Designing an antibody Fv against a bacterial four helix bundle protein

The target, a bacterial four helix bundle protein: MVTRFEDLVCWQEATSLAVEIYAVSRNGNFRQDFGFRDQLRRSAVSIASNIAEGKERETVPEFIRYLYIAKGSAGELKTQIIIAQQIGYVEQDCAKNLRQRVEKVSAMLGALIKTLKRK

The starting Fv, with each chain numbered sequentially: VH: EVQLQQSGPGLVKPSQTLSLTCAISGDSIDKLFIAWNWIRQSPSRGLEWLGRTYQLSRWNNDYAVSVKSRITINPDTSKNQFSLQLNSVTPEDTAVYYCARQELDPMYVDGSTAFDVWGQGTMVTVSS VL: QAVVTQPASVSGSPGQSITISCTGTSSDVGRLDYVSWYQQHPGKAPKLIIYEVSKRPSGISYRFSGSKSGNTASLTISGLQAEDEANYYCSSSGKTASFGGGTKVTVL

Structure prediction before any mutation:
Amino acid sequence: MVTRFEDLVCWQEATSLAVEIYAVSRNGNFRQDFGFRDQLRRSAVSIASNIAEGKERETVPEFIRYLYIAKGSAGELKTQIIIAQQIGYVEQDCAKNLRQRVEKVSAMLGALIKTLKRK
Amino acid sequence: EVQLQQSGPGLVKPSQTLSLTCAISGDSIDKLFIAWNWIRQSPSRGLEWLGRTYQLSRWNNDYAVSVKSRITINPDTSKNQFSLQLNSVTPEDTAVYYCARQELDPMYVDGSTAFDVWGQGTMVTVSS
Amino acid sequence: QAVVTQPASVSGSPGQSITISCTGTSSDVGRLDYVSWYQQHPGKAPKLIIYEVSKRPSGISYRFSGSKSGNTASLTISGLQAEDEANYYCSSSGKTASFGGGTKVTVL
């Protein structure tokens, strides 16, 4: 079976998370704060994008490097979700759910990196 | 040591719902890349995988095509257990039902590994 | 849903080696990096004896070995003993799982 980045579970979960971030940031206070909204969406999309770019690279060490960059973007997104909650843009329960999803995606990236290093 | 303990009634009437529970000790039901499965065994069908539940960034379920319209598998994180509900049962659903733990490949769930821990089995008879 | 095929029975004398085959379609066999084997004694739950084609869980005898060639996975039991008399199942796992029909091993 040919393995493509679309087949990676971390890519699928990161893509789904980015779609949810767009949904959450479509309305409310985000409509008037273009700068923060754009940062949030960019961080979310970057997780999936860096997974895909890493998978398209020639070597396993390069793939691992891009997975770490994706983890960095997950850290940015988590920070922005925390800020969004504290400034009242996102309700506490919604923010908790989003933080947990980001943390799980980051843990998935960590597990994949660990597996790749054993090879 | 991970252990799986099953419970539920051993006799179910046709057209009713079969319900079983599997309690997990030594592991957490929401552990990343661990799937919680139901598998049944009958003399006529052998071992038959029914479905599983597992958490990645969200909860996921996969069900066998043969039972997809009738099956539900639910996690209960507060009790560290998961359940099987199989609707509209017939005598053909008579079997020993097992729950089983399975590690998933961190890269692809299509590359899931083996069923490494099994429950004790529950004989369920579907009879009027 | 994918189907894997096993012989119904295999027999051998104590001390001999026997081999059980597990054959699937190309789609199943092409993902056979995740083939596993289970031993089941009467009245007991199945027990994992081989995973990922050839790996043994802790506590499983070195007499059990696994291999794969083409569309066929194989379980070999060397130094056959009376307690090896049981049913043996292969499984091909992916997003769904498929079990073979089982092979009854008889020790003569």

All structures and binding outcomes described here were predicted by computer, and none was measured in an experiment.

Round 1. Heavy-chain Leu56Gly was paired with light-chain Gly30Arg. The leucine, in CDR-H2, had rested against target Glu13 and Met108, while the light-chain glycine had no consistent contact. The variant ranked far lower than the starting design, which remained the parent sequence. It could not be placed reliably on the target, so its contacts were unknown. Losing the leucine side chain may have uncovered a hydrophobic patch and loosened the loop.

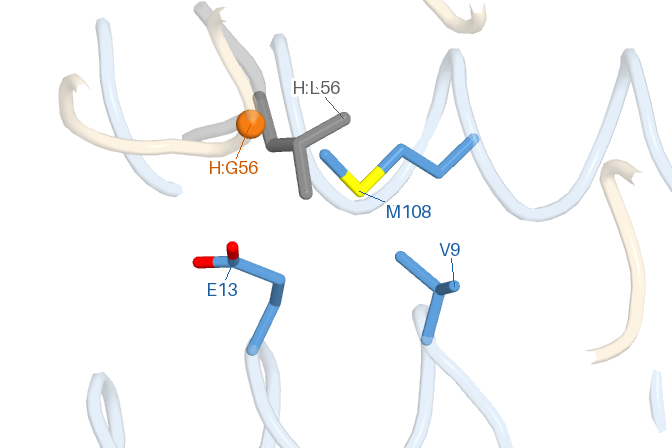
Heavy-chain Leu56Gly, with the old side chain in gray, the new residue in orange, and target Val9, Glu13 and Met108 in blue. Throughout, dashed lines are the polar contacts of just the one model drawn; the text counts only contacts that most of the models share.

Round 2. Heavy-chain Leu32Phe/Ser57Thr replaced a CDR-H1 leucine lying against target Ala107 and Met108, and a CDR-H2 serine hydrogen-bonded to target Glu13 and Arg101. The pair was predicted to be severely damaging and was discarded. No dependable binding arrangement emerged. Both mutations added bulk, so crowding was possible, but neither could be singled out.

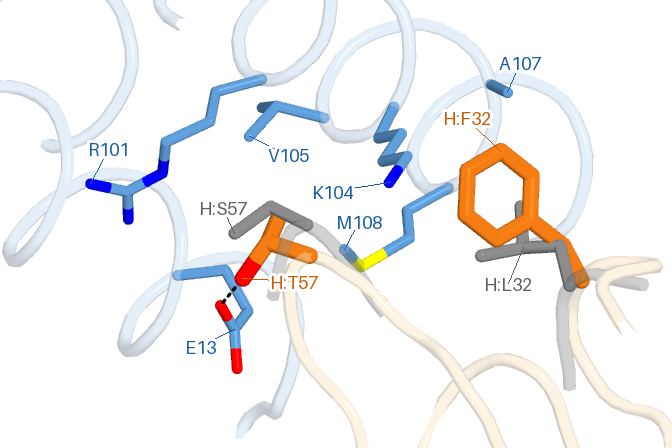
Heavy-chain Leu32Phe/Ser57Thr with target Glu13, Arg101, Lys104, Val105, Ala107 and Met108.

Round 3. Heavy-chain Pro106Val was combined with light-chain Gly30Arg. The CDR-H3 proline had touched target Ala111, and the glycine had no regular partner. This variant came out far ahead in the prediction and became the parent sequence. The valine reached both target Ala111 and Leu112, although heavy-chain Phe33 lost its contact with that alanine. The arginine made no persistent contact, so a better hydrophobic fit by the branched valine seemed the likelier cause, though it was not tested alone.

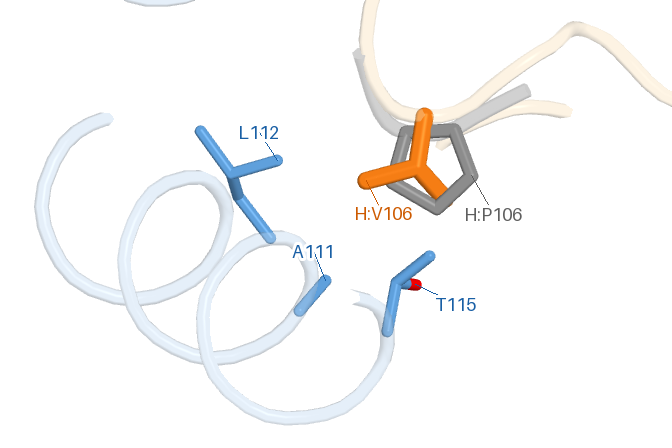
Heavy-chain Pro106Val with target Ala111, Leu112 and Thr115.

Round 4. Heavy-chain Asn60Lys/Asp110Tyr changed a CDR-H2 asparagine that only grazed target Glu13 and a CDR-H3 aspartate with no stable contact. The mutations were predicted to be tolerated, without a gain, and were not kept. The lysine formed a salt bridge with target Glu13 while heavy-chain Arg58 lost its own, suggesting that one charge pair had simply replaced another. The tyrosine found no lasting partner.

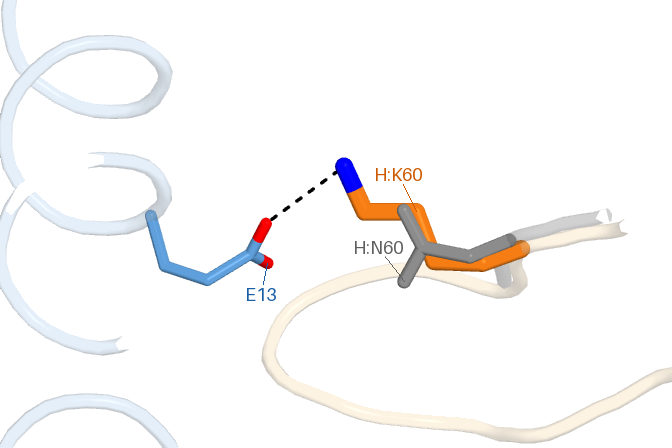
Heavy-chain Asn60Lys with target Glu13.

Round 5. In heavy-chain Gln55Thr/Val106Leu, the outgoing CDR-H2 glutamine had hydrogen-bonded to target Lys104, and the valine had covered target Ala111 and Leu112. The result ranked far lower, and the parent sequence stood. Threonine preserved the hydrogen bond, but leucine traded both of valine's partners for target Thr115, perhaps because it was too long for the same spot. The salt bridge from heavy-chain Arg58 to target Glu13 also disappeared.

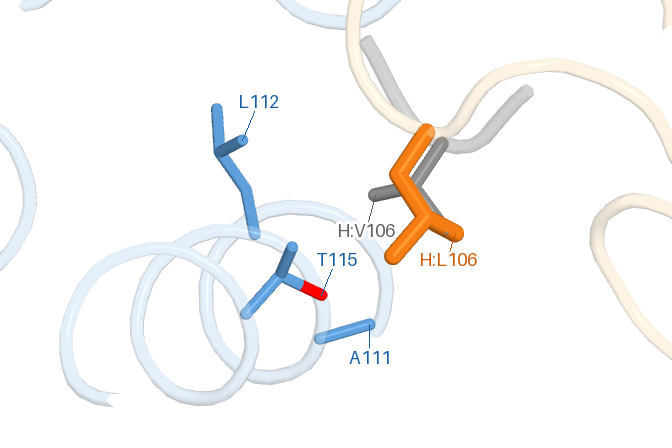
Heavy-chain Val106Leu with target Ala111, Leu112 and Thr115.

Round 6. Heavy-chain Leu32Phe/Leu56Tyr put aromatic rings in place of two leucines that shared target Met108, the first also touching target Ala107 and the second target Glu13. The variant came out behind in the prediction and was dropped. Both rings kept those contacts, with phenylalanine adding target Lys104 and tyrosine target Val9. Heavy-chain Val109 gained a backbone hydrogen bond to target Asp7, while heavy-chain Arg58 lost its salt bridge. The rings may have touched more of the target yet fitted it less well.

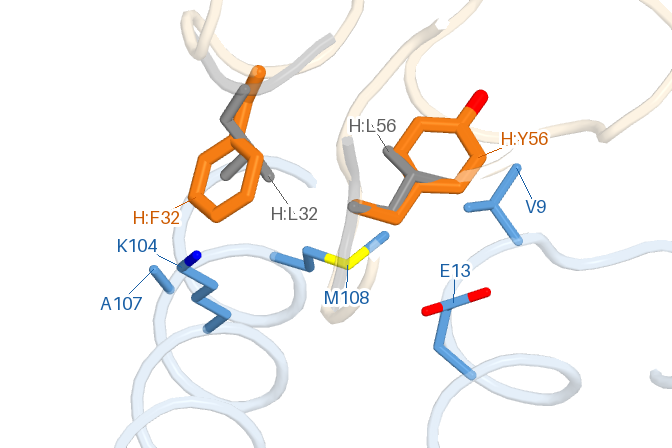
Heavy-chain Leu32Phe/Leu56Tyr with target Val9, Glu13, Lys104, Ala107 and Met108.

Round 7. Heavy-chain Leu32Gly/Val109Thr altered the leucine beside target Ala107 and Met108 and a CDR-H3 valine resting on target Val9. The combination was predicted to be damaging and was set aside. Threonine still met target Val9, but glycine held no contact. Heavy-chain Ser57 lost its hydrogen bond to target Arg101, as heavy-chain Asn60 gained one to target Glu13. The missing leucine packing was a plausible cost, though the more polar threonine could have contributed.

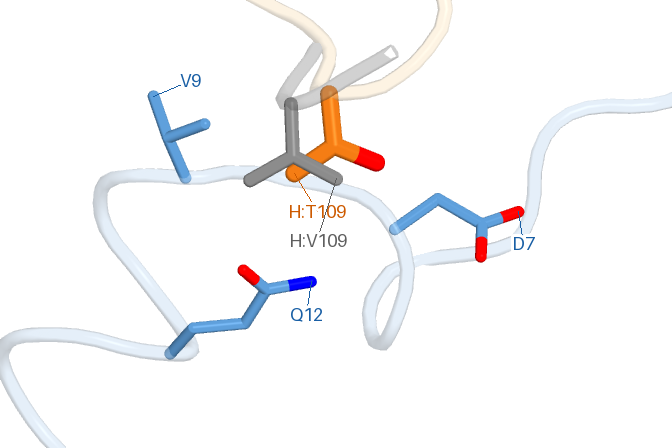
Heavy-chain Val109Thr with target Asp7, Val9 and Gln12.

Round 8. Heavy-chain Val109Ile came with light-chain Arg31Leu. The valine had leaned on target Val9, and the CDR-L1 arginine had no consistent contact. The variant ranked about level with the parent sequence, which was retained. Isoleucine met the same target residue and the leucine stayed unengaged, so the extra hydrophobic surface apparently found little to cover.

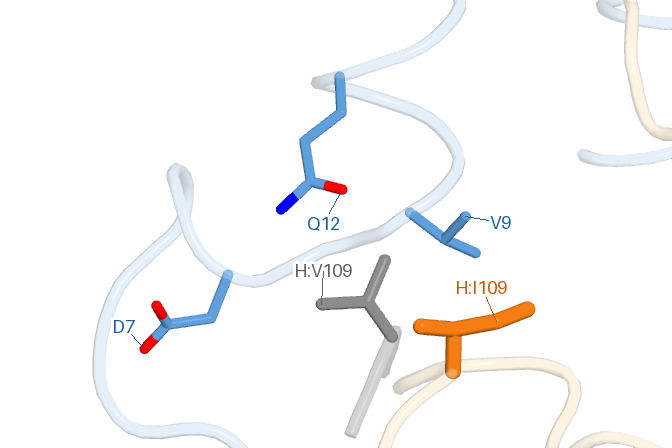
Heavy-chain Val109Ile with target Asp7, Val9 and Gln12.

Round 9. Heavy-chain Leu56Arg/Met107Trp replaced the leucine against target Glu13 and Met108, and a CDR-H3 methionine that touched target Leu8 and Leu112 and shared a backbone hydrogen bond with target Val9. Predicted to be strongly damaging, the pair was rejected. Arginine kept the leucine's contacts and added target Val9, placing a charge beside nonpolar residues. Tryptophan retained the backbone bond and lay against target Val2, Leu112 and Leu116, but both it and heavy-chain Tyr108 lost target Leu8. Either the charge or the bulky ring could have been responsible.

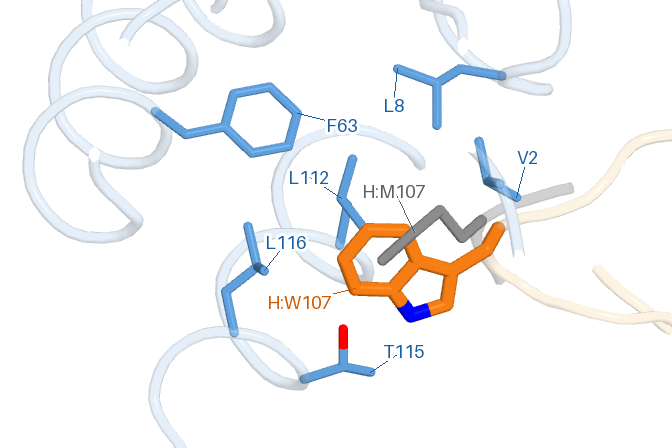
Heavy-chain Met107Trp with target Val2, Leu8, Phe63, Leu112, Thr115 and Leu116.

Round 10. Heavy-chain Asn60Lys/Ala114Gly exchanged the asparagine that brushed target Glu13 and a CDR-H3 alanine without a regular contact. The pair was predicted to be advantageous, and both mutations entered the parent sequence. Lysine again took over the salt bridge to target Glu13 from heavy-chain Arg58. In addition, heavy-chain Leu32 reached target Lys104, and heavy-chain Val106 reached target Thr115. Since the same lysine had brought no gain with another partner in round 4, glycine may have helped the loop settle, although neither mutation was isolated.

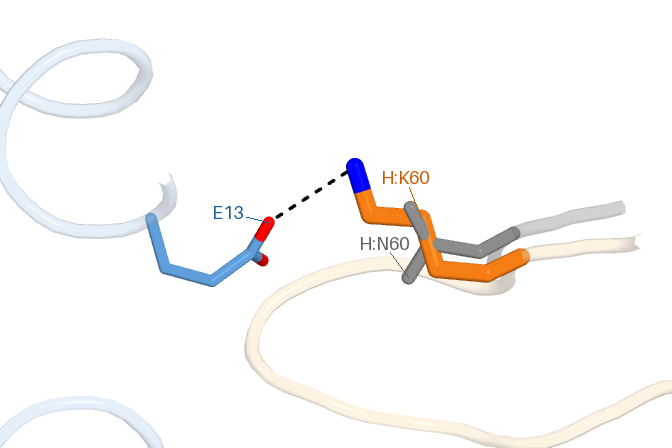
Heavy-chain Asn60Lys with target Glu13.

Round 11. Heavy-chain Leu56Phe/Val106Ala enlarged the residue next to target Glu13 and Met108 and shortened the one spanning target Ala111, Leu112 and Thr115. The variant came out far behind in the prediction and was not adopted. Phenylalanine added target Val9, alanine held only target Ala111, and heavy-chain Leu32 lost target Lys104. Alanine was probably too small for its patch, and the ring may also have fitted poorly.

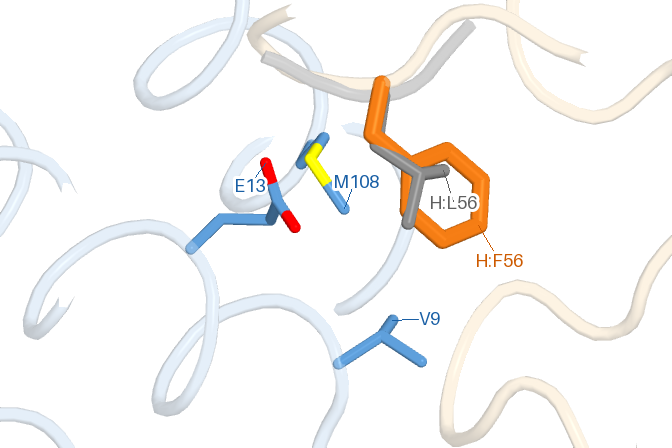
Heavy-chain Leu56Phe with target Val9, Glu13 and Met108.

Round 12. Heavy-chain Gln102Arg/Val106Pro changed a CDR-H3 glutamine with no persistent contact and restored proline where valine had touched target Ala111, Leu112 and Thr115. It ranked lower, leaving the parent sequence unchanged. The arginine did not engage the target, and proline reached only target Ala111. This mirrored round 3 and supported the inference that valine's wider coverage mattered.

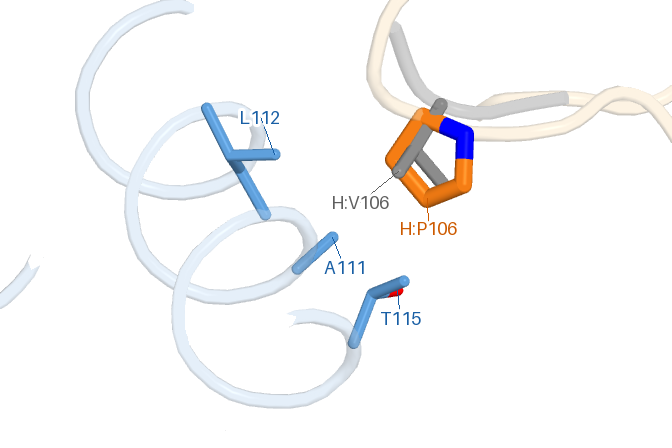
Heavy-chain Val106Pro with target Ala111, Leu112 and Thr115.

Round 13. Heavy-chain Phe33Arg/Lys60Asp replaced a CDR-H1 ring lying on target Met108 and Ala111, together with the lysine paired with target Glu13. The mutations were predicted to be highly damaging and were discarded. The modelled complex was too uncertain to show new contacts. Chemistry suggested two possible causes: arginine brought charge to a hydrophobic surface, and aspartate could repel the target glutamate.

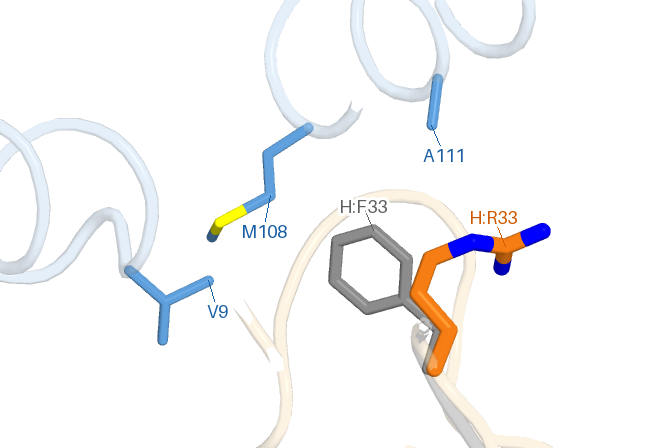
Heavy-chain Phe33Arg, laid onto the parent's pose, with target Val9, Met108 and Ala111.

Round 14. Heavy-chain Ser57Thr/Lys60His altered the serine hydrogen-bonded to target Glu13 and Arg101 and the lysine bridging to that glutamate. The pair was predicted to be tolerated, ranking about the same, and the parent sequence was kept. Both new residues hydrogen-bonded to target Glu13. Threonine lost the bond to target Arg101 but added packing against target Lys104 and Val105, while heavy-chain Arg58 let go of target Ser16 and Arg101. Gains and losses may have balanced. This tolerance also made heavy-chain Leu32Phe the stronger suspect in round 2, although the parent sequence had differed.

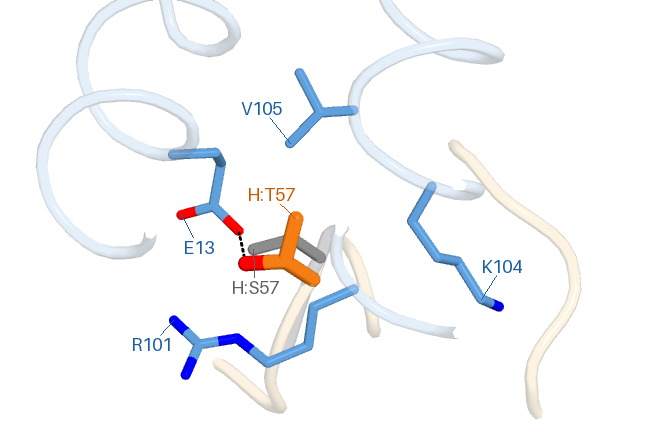
Heavy-chain Ser57Thr with target Glu13, Arg101, Lys104 and Val105.

The best design was that of round 10, carrying heavy-chain Asn60Lys/Pro106Val/Ala114Gly and light-chain Gly30Arg. It ranked far higher than the start, and its interface was predicted with confidence.

Its sequence: VH: EVQLQQSGPGLVKPSQTLSLTCAISGDSIDKLFIAWNWIRQSPSRGLEWLGRTYQLSRWKNDYAVSVKSRITINPDTSKNQFSLQLNSVTPEDTAVYYCARQELDVMYVDGSTGFDVWGQGTMVTVSS VL: QAVVTQPASVSGSPGQSITISCTGTSSDVRRLDYVSWYQQHPGKAPKLIIYEVSKRPSGISYRFSGSKSGNTASLTISGLQAEDEANYYCSSSGKTASFGGGTKVTVL

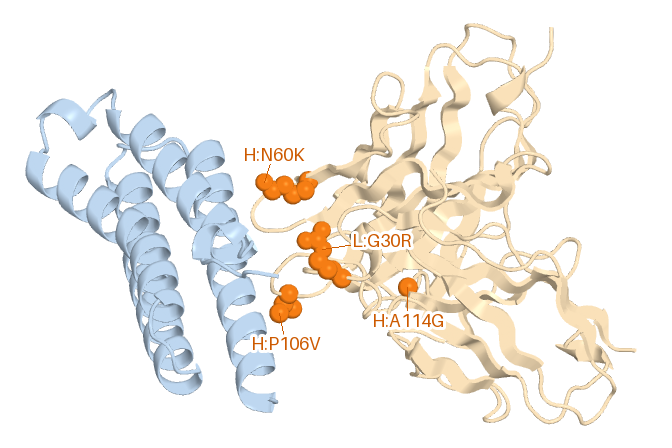
The whole final complex, with the target in pale blue, the binder in pale orange, and side chains that differ from the start as orange spheres.

The predictions favored a binder that covered the target's hydrophobic surface with closely sized, nonpolar side chains. Heavy-chain Leu32, Phe33 and Leu56 surrounded target Met108. Valine at heavy-chain position 106 spanned target Ala111, Leu112 and Thr115, and variants with proline, alanine or leucine there ranked lower. Heavy-chain Met107 lay against target Leu8, Leu112 and Leu116 and bonded to the backbone of target Val9. Beside it, heavy-chain Tyr108 covered target Thr3, Asp7 and Leu8, and heavy-chain position 109 accepted valine or isoleucine. The light chain contributed only Arg30, which touched target Met1 in the final model.

On the polar side, the predictions favored hydrogen-bonding or positive partners for target Glu13: serine or threonine at heavy-chain position 57, and lysine or histidine at 60. Heavy-chain Gln55 and Asp30 hydrogen-bonded to target Lys104, and heavy-chain Arg58 to target Ser16.

They disfavored heavy chains with glycine or aromatic rings at 32 or 56, arginine at 33 or 56, tryptophan at 107, or aspartate at 60. Because mutations always came in pairs, each of these preferences remained an inference, but a matching size and chemistry appeared to count for more than additional contacts.